# Mutating a nanobody against a Methanosarcina histidine kinase

The target was a sensory transduction histidine kinase from Methanosarcina.

Target sequence, possibly a single domain: MSSTPESAALANHNGKLAEEIVQALLPGLVYVGADLDAEYMGRPLEIKSCQMVCQASDRGQRPGRFWFRGDQDQALKEEDGYYALVVLDLGNACFFCLAEARELLKDFSGAMTVSWRTIARRVV

Starting nanobody, numbered sequentially along the chain: QVQLVESGGGLVQPGGSLRLSCAASGFIDDYFTMIWVRQAPGKGPEWIAYINASSSIFRDDSTKGRFTISRDNAKNTLYLQMTSLKPEDTALYYCARNPIIGSELNYRGPGTQVTVSS

A model of the two together, with the target as the first chain:
């Protein structure tokens, strides 16, 4: 839930940083079309990022969470696309993985969040 | 078929150093990022460091800069230089292609055990 200008600015900065990191980590990543949509191995790719640790408004700390939209997820699944998932800490990637969109999340509507640690436990 | 075989593990005293090697016996596609991972018994995997074909490096801050990943493409080998070892570094260490959720893991090695103990 973004409710301040600082939160929106941080989210925008982290999104741009994540794109740079994924481009450096995935040498096969390309951007195509007028909107510079990301592709990997000829399939669409959506970059998601979060912070390693987030401060909750109730003064607690928790693992950062990826935020997913159901309409984007469905579109990506229909094209056999990928997610590239990046966790940031102090401007560095502390976790990175790819996921086939058809296999990452069960179908859902609206929006959902998933802790990055929940996803990391799946790549054993 | 690509095979990865780690070596260089063993028993070492706290404060010691080890250099782990990961030899690949087949072609490693330069589209893939390679990683070092460690796993202690009963714990989930911990990603140590990532390296791509261009030798760009990203690493987890939990090692506080004590571990350095590198690769030698001419020898088809990855390395993990470990220094200032602590008992908490005790784990099975293995190299792998960075996995893709939903795809079969293409290859990882069987791992080499590192035990830090007096």
């Amino acid at each position: 839930m973004s409710s301040t200008p600082e939160s929106a600015a941080l989210a925008n900065h982290n999104g741009k940083l994540a794109e740079e990191i994924v481009q450096a980590l995935l040498p096969g990543l390309v951007y195509v079309g007028a909107d510079l949509d990301a592709e990997y191995m000829g399939r669409p790719l959506e970059i998601k990022s979060c912070q390693m640790v987030c401060q909750a408004s109730d003064r607690g700390q928790r693992p950062g969470r990826f935020w997913f939209r159901g309409d984007q997820d469905q579109a990506l699944k229909e094209e056999d696309g990928y997610y590239a998932l990046v966790v940031l800490d102090l401007g560095n990637a502390c976790f990175f993985c790819l996921a086939e969109a058809r296999e990452l999340l069960k179908d859902f509507s609206g929006a959902m969040t998933v802790s990055w640690r929940t996803i990391a436990r799946r790549v054993v | 078929q690509v095979q990865l075989v780690e070596s260089g593990g063993g028993l070492v005293q706290p404060g010691g150093s080890l250099r782990l090697s990961c030899a690949a016996s087949g072609f490693i596609d330069d589209y893939f990022t390679m990683i070092w991972v460690r796993q202690a018994p009963g714990k989930g995997p911990e990603w140590i460091a990532y390296i791509n074909a261009s030798s760009s490096i990203f690493r987890d801050d939990s090692t506080k800069g004590r571990f350095t990943i590198s690769r030698d493409n001419a020898k088809n080998t990855l390395y993990l230089q470990m220094t200032s070892l602590k008992p908490e570094d005790t784990a099975l260490y293995y190299c792998a292609r960075n996995p893709i959720i939903g795809s079969e893991l293409n290859y990882r090695g069987p791992g080499t055990q590192v035990t830090v103990s007096s």

All structures and all gains or losses in binding were computed predictions, untested by experiment.

Design 1. F58I, P99N and I101L together underperformed the starting nanobody, the first parent, in silico. In the parent's CDR3, Pro99 rested on target Val123, while Ile101 formed backbone hydrogen bonds with target Leu98 and Glu100 and lay against Ala99, Arg122 and Val123. Phe58 in CDR2 had no lasting contact. The variant could not be placed reliably on the target, so its contacts were unknown. Disturbing the largely nonpolar fit of CDR3 was a plausible cause, but no single mutation could be blamed.

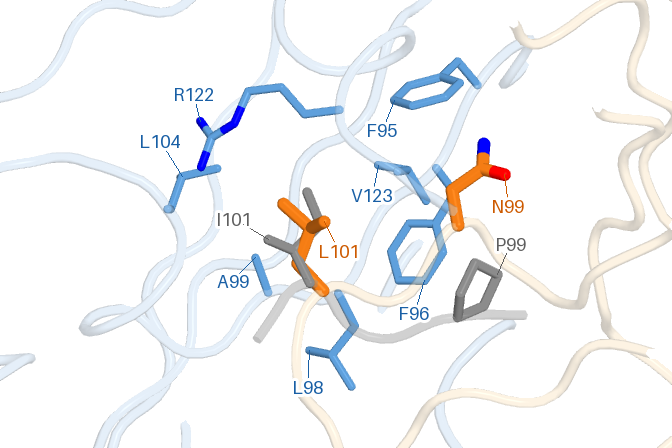
I101L and P99N near target Phe95, Phe96, Leu98, Ala99, Arg122 and Val123, with old side chains in gray, new ones in orange and target residues in blue. Each close-up shows one of several predicted models, with close polar atoms joined by dashes; a bond that most other predictions lack is treated as absent in the text.

Design 2. The combination of Y31G, Y50N, I101L and S103R underperformed in silico and was dropped. In the parent, Tyr31 of CDR1 leaned on target Pro27, and Ser103 of CDR3 grazed target Glu100. Tyr50 of CDR2 sat against target Phe95 and Phe96 and hydrogen-bonded to the Phe96 backbone. No dependable binding mode emerged for the variant. A small, polar asparagine would be expected to cover those aromatic residues poorly, although the other mutations could also have contributed.

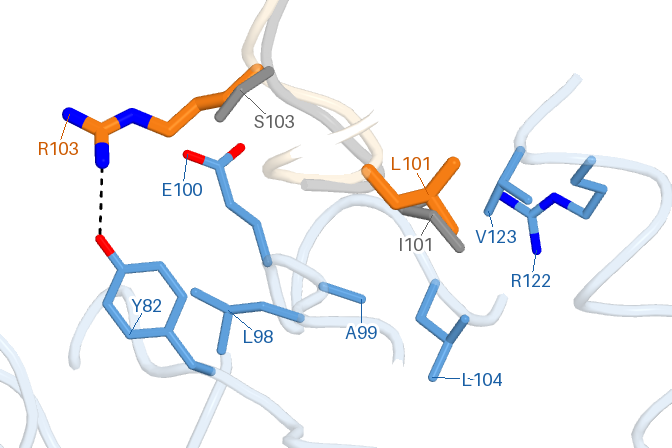
I101L and S103R, shown with target Tyr82, Leu98, Ala99, Glu100, Arg122 and Val123.

Design 3. With T33V alone, the nanobody outperformed its parent in silico. Thr33 in CDR1 had hydrogen-bonded to the backbone of target Leu25, whereas Val33 made nonpolar contact with that residue. Binder Asn52 also gained a hydrogen bond to the Leu25 backbone. Valine has nearly the shape of threonine, with a methyl in place of the hydroxyl, so it probably suited the leucine better while Asn52 kept the target backbone satisfied. This design became the parent.

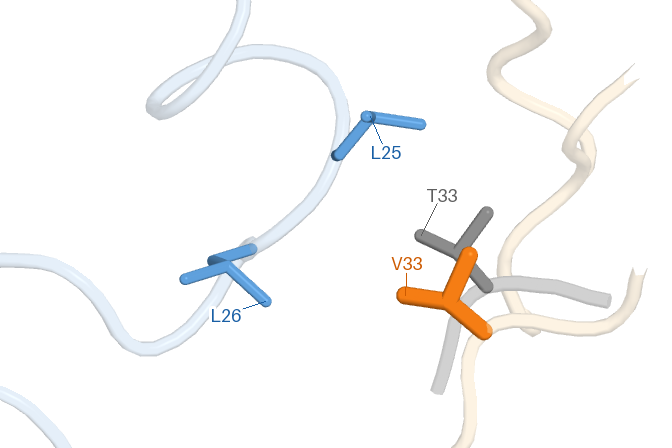
T33V beside target Leu25 and Leu26.

Design 4. Pairing Y31F with I101L gave a design that underperformed by a wide margin in silico. In the parent, Tyr31 lay against target Met41, and Ile101 combined its backbone bonds with contacts to target Ala99, Glu103, Arg122 and Val123. Both mutations looked conservative, one removing a hydroxyl and the other moving a side-chain branch. Yet the modelled complex was too uncertain to show what had been lost, and the parent was kept.

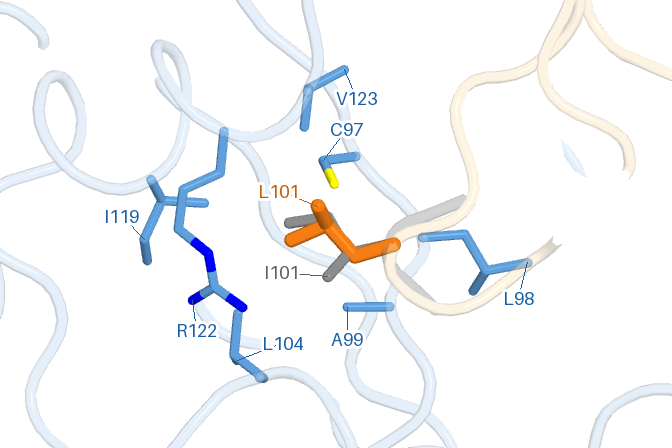
I101L among target Cys97, Leu98, Ala99, Leu104, Ile119, Arg122 and Val123.

Design 5. F32Y and S103D left performance in silico about level with the parent. Neither binder position, 32 in CDR1 or 103 in CDR3, held a persistent contact with the target before or after. The added hydroxyl and negative charge presumably had little to interact with in this arrangement, and the parent remained unchanged.

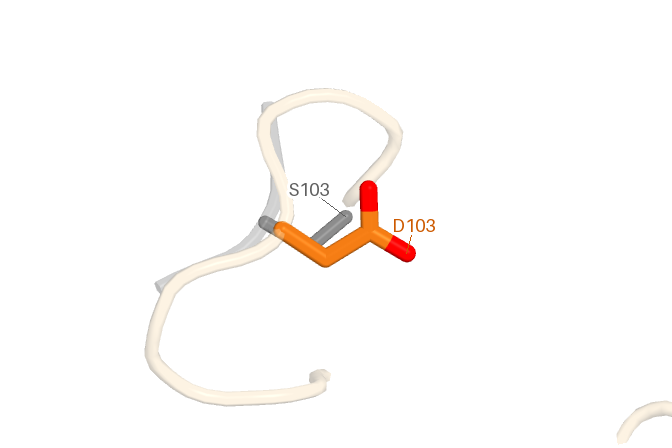
S103D on the binder, with no target residue near enough to be drawn.

Design 6. A design carrying I28T, F32Y and N52G outperformed the parent in silico. In CDR1, position 28 stayed out of contact, and Tyr32 just reached target Pro27. In CDR2, Gly52 gave up the asparagine's hydrogen bonds to the backbone of target Ala24 and Leu25, keeping only a light touch. Meanwhile, binder Tyr31 gained contact with target Leu26 and Leu98, and binder Val33 with target Phe96. Removing the side chain at 52 may have let the loops settle onto this hydrophobic surface, though its effect was not isolated. All three mutations were carried forward.

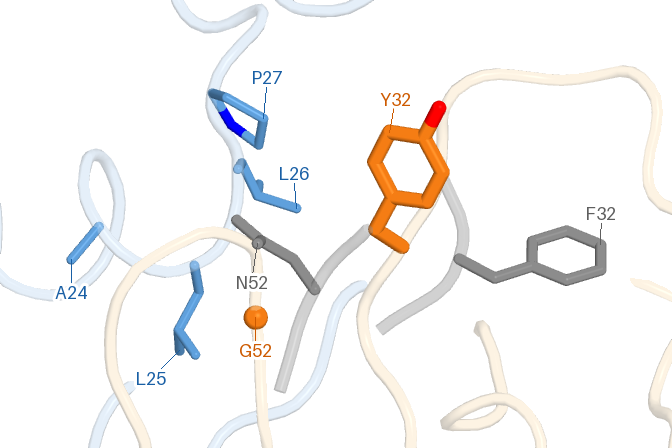
N52G and F32Y alongside target Ala24, Leu25, Leu26 and Pro27.

Design 7. D30S, Y31D, S55L and S103D, made together, greatly outperformed the parent in silico. The nanobody shifted on the target. In CDR2, where Ser55 had only skimmed target Ala24 and Leu25, Leu55 nestled against both and formed a backbone hydrogen bond with Ala24, as did binder Ala53. In CDR1, Tyr31 had contacted target Leu26, Tyr40 and Leu98, and Asp30 had brushed Tyr40 and Met41, but their replacements merely grazed target Pro27. Binder position 103 kept its faint contact with target Glu100. Elsewhere, binder Tyr32 reached target Met41 and binder Val33 traded target Phe96 for Leu26, while binder Tyr50 and Pro99 left target Phe95 and Val123, respectively. Closer pairing of CDR2 with the end of the target helix plausibly outweighed the losses. All four mutations entered the parent.

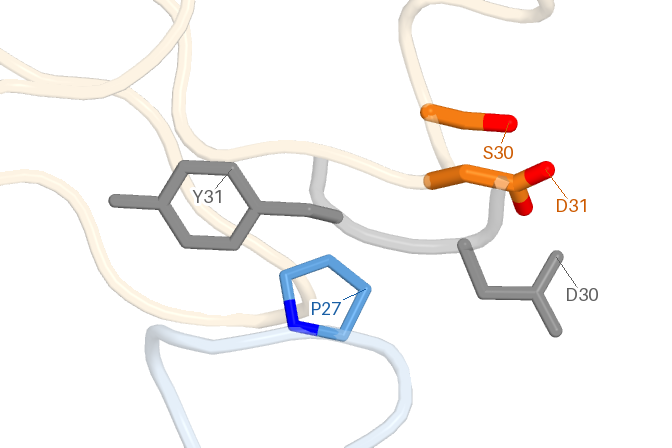
Y31D and D30S near target Pro27, with the old binder laid onto the new pose.

Design 8. Adding A53S and G102S produced a design that outperformed its parent in silico. Ser53 in CDR2 kept the alanine's backbone hydrogen bonds with target Ala24 and Leu25. In CDR3, Gly102 had scarcely met target Glu100 and Glu103, whereas Ser102 lay against Glu100 and hydrogen-bonded to it. A hydroxyl is a good partner for a carboxylate, which may explain the gain, although the serines were not tested separately. There were apparent costs: binder Asp103 came close to the like-charged target Glu103, and binder Ile100, Glu104 and Leu105 lost contacts with target Tyr82, Glu100 and Tyr40, respectively. Both serines were retained.

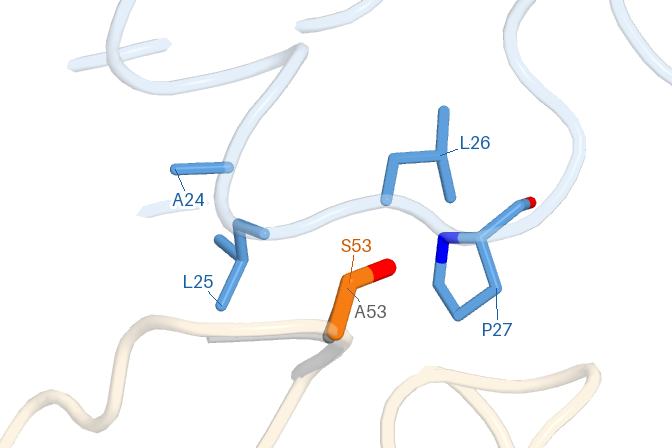
A53S next to target Ala24, Leu25, Leu26 and Pro27.

Design 9. With Y50F and S53W, the design underperformed severely in silico. Phe50 contacted target Phe95 and Phe96 but lacked the hydroxyl, and the hydrogen bond to the Phe96 backbone disappeared. Trp53 kept the serine's backbone bonds and added contact with target Pro27. Nearby, binder Leu55 lost its backbone bond with target Ala24, and binder Val33 moved from target Leu26 to Phe96. The extra nonpolar contact apparently could not repay the missing hydrogen bonds, and neither mutation was kept.

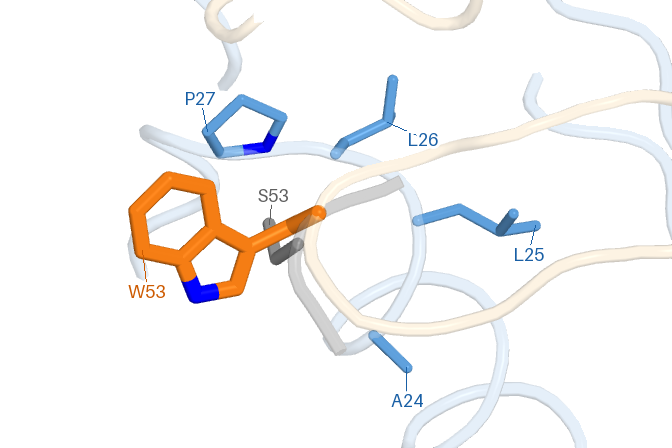
S53W next to target Ala24, Leu25, Leu26 and Pro27.

Design 10. The set D31M, G52W and D103N heavily underperformed in silico and was discarded. Met31 exchanged a slight contact with target Pro27 for one with Leu25. Trp52 pressed against target Leu25 and Ala93, where glycine had taken almost no room. Asn103 hydrogen-bonded to target Glu103 and removed a negative charge from an acidic neighborhood, a seemingly favorable change. However, the nanobody moved, separating its Val33 from target Leu26, ending the packing of its Tyr50 against target Phe96, and breaking the backbone bond from its Ser53 to target Ala24. Bulk at 52, the loss of Asp31, or both may have displaced it.

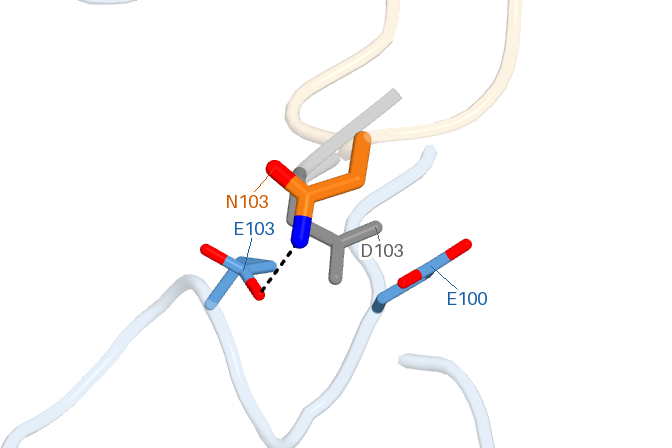
D103N with target Glu100 and Glu103.

Design 11. V33F, P99G and S102I jointly underperformed the parent by a large margin in silico. The larger Phe33 left target Leu25 and spread across Leu26, Phe96 and Leu98. Pro99 had rested on target Phe96 and Cys97 and shared a backbone bond with Leu98, and Gly99 kept none of this. Ile102 replaced the hydrogen bond to target Glu100 with packing against Glu103. Binder Ser53, Leu55 and Ile101 also lost backbone bonds. A more flexible CDR3 and a bulkier CDR1 may have spoiled the alignment, and the parent stood.

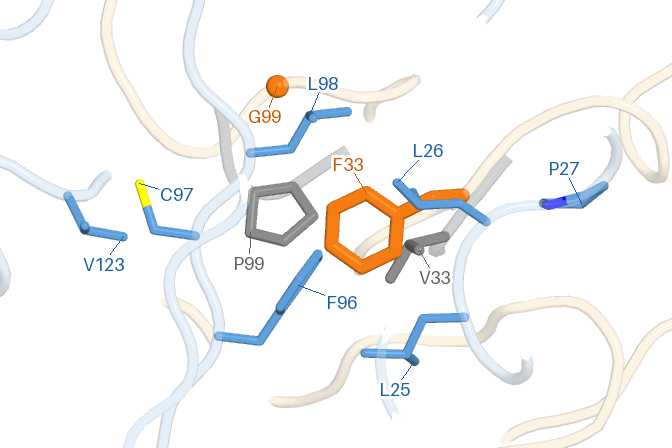
V33F and P99G amid target Leu25, Leu26, Phe96, Cys97, Leu98 and Val123.

Design 12. Combining D31T, G52E, S54G and L55Y made the design greatly underperform in silico, so none was adopted. In the parent, Ser54 hydrogen-bonded to the backbone of target Ala24, Leu55 covered target Ile21, Ala24 and Leu25, and Asp31 and Gly52 made only glancing contacts. The variant had no trustworthy placement to compare with this. A charge at 52 and a larger, more polar residue at 55 might have fitted the nonpolar helix poorly, but the cause remained unresolved.

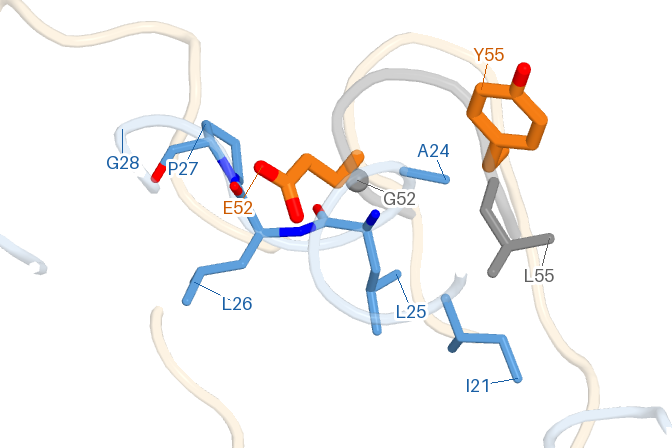
L55Y and G52E near target Ile21, Ala24, Leu25, Leu26 and Pro27, with the variant laid onto the parent's pose.

Design 13. On its own, I101L underperformed in silico. Leu101 kept the backbone bond with target Leu98 and the contacts with Ala99, Arg122 and Val123, but lost the backbone bond with target Glu100 and the contact with Glu103. Isoleucine branches at the beta carbon and favors an extended backbone, so it probably held CDR3 along the target strand better. The mutation may therefore have contributed to the outcomes of designs 1, 2 and 4. Ile101 stayed.

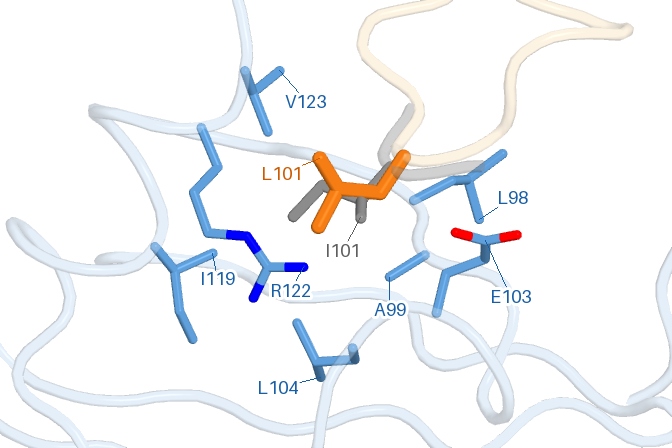
I101L surrounded by target Leu98, Ala99, Glu103, Leu104, Ile119, Arg122 and Val123.

Design 14. The single mutation L55F underperformed the parent in silico. Phe55 touched target Ile21, Ala24 and Leu25, just as leucine had, but both it and binder Ser53 lost their backbone bonds with Ala24. Binder Ile57 also left target Leu25, and binder Glu104 approached the like-charged target Glu100. The rigid ring seemingly propped CDR2 away from the helix, and Leu55 was retained.

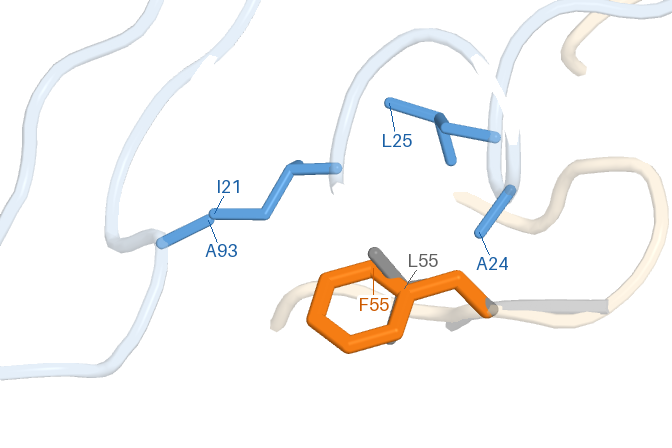
L55F with target Ile21, Ala24, Leu25 and Ala93.

Design 15. D31Y, which restored the starting residue, underperformed sharply in silico and was not kept. Asp31 had only brushed target Pro27, and Tyr31 found no stable contact. The nanobody shifted, losing the contact of its Val33 with target Leu26 and the backbone bonds of its Ser53 and Leu55 with target Leu25 and Ala24, respectively. The direct contacts of position 31 did not explain so large an effect. Aspartate may instead have favored the binding arrangement that arose in design 7.

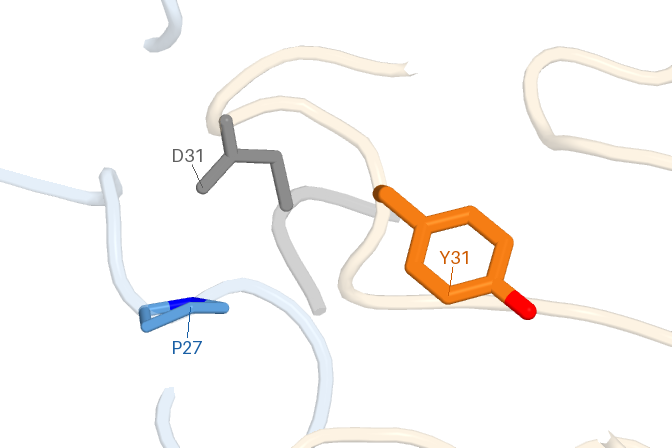
D31Y near target Pro27.

The best design overall was design 8, which carried I28T, D30S, Y31D, F32Y, T33V, N52G, A53S, S55L, G102S and S103D. It far outperformed the starting nanobody in silico, and its interface was predicted with confidence.

Final sequence: QVQLVESGGGLVQPGGSLRLSCAASGFTDSDYVMIWVRQAPGKGPEWIAYIGSSLSIFRDDSTKGRFTISRDNAKNTLYLQMTSLKPEDTALYYCARNPIISDELNYRGPGTQVTVSS

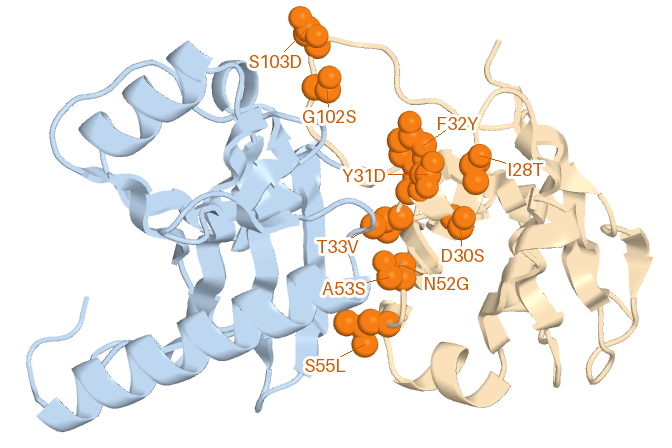
The whole final complex, with the target in pale blue, the binder in pale orange and the side chains that differ from the start as orange spheres.

The predictions favored a binder that paired its backbone with the target's, both at the helix ending in Ala24 and Leu25 and along the strand from Phe96 to Glu100. At the helix, binder residues 53 to 55 supplied the hydrogen bonds, with small residues at 52 to 54 and aliphatic side chains at Val33, Leu55 and Ile57. Along the strand, the preferred binder had a hydrogen-bonding aromatic in Tyr50, a rigid Pro99, a beta-branched Ile101 and a hydroxyl at Ser102 facing target Glu100. The framework added hydrophobic cover, with Trp47 on target Phe95, and Val37 and Pro45 on target Val124.

Single mutations gave the clearest predicted preferences in the binder: valine over threonine at 33, isoleucine over leucine at 101, leucine over phenylalanine at 55 and aspartate over tyrosine at 31. Grouped mutations argued, less specifically, against large aromatics at 33, 52 and 53 and against replacing Tyr50 or Pro99. Overall, the predictions favored modest side chains that preserved the backbone pairing over bulky ones that added contact at its expense.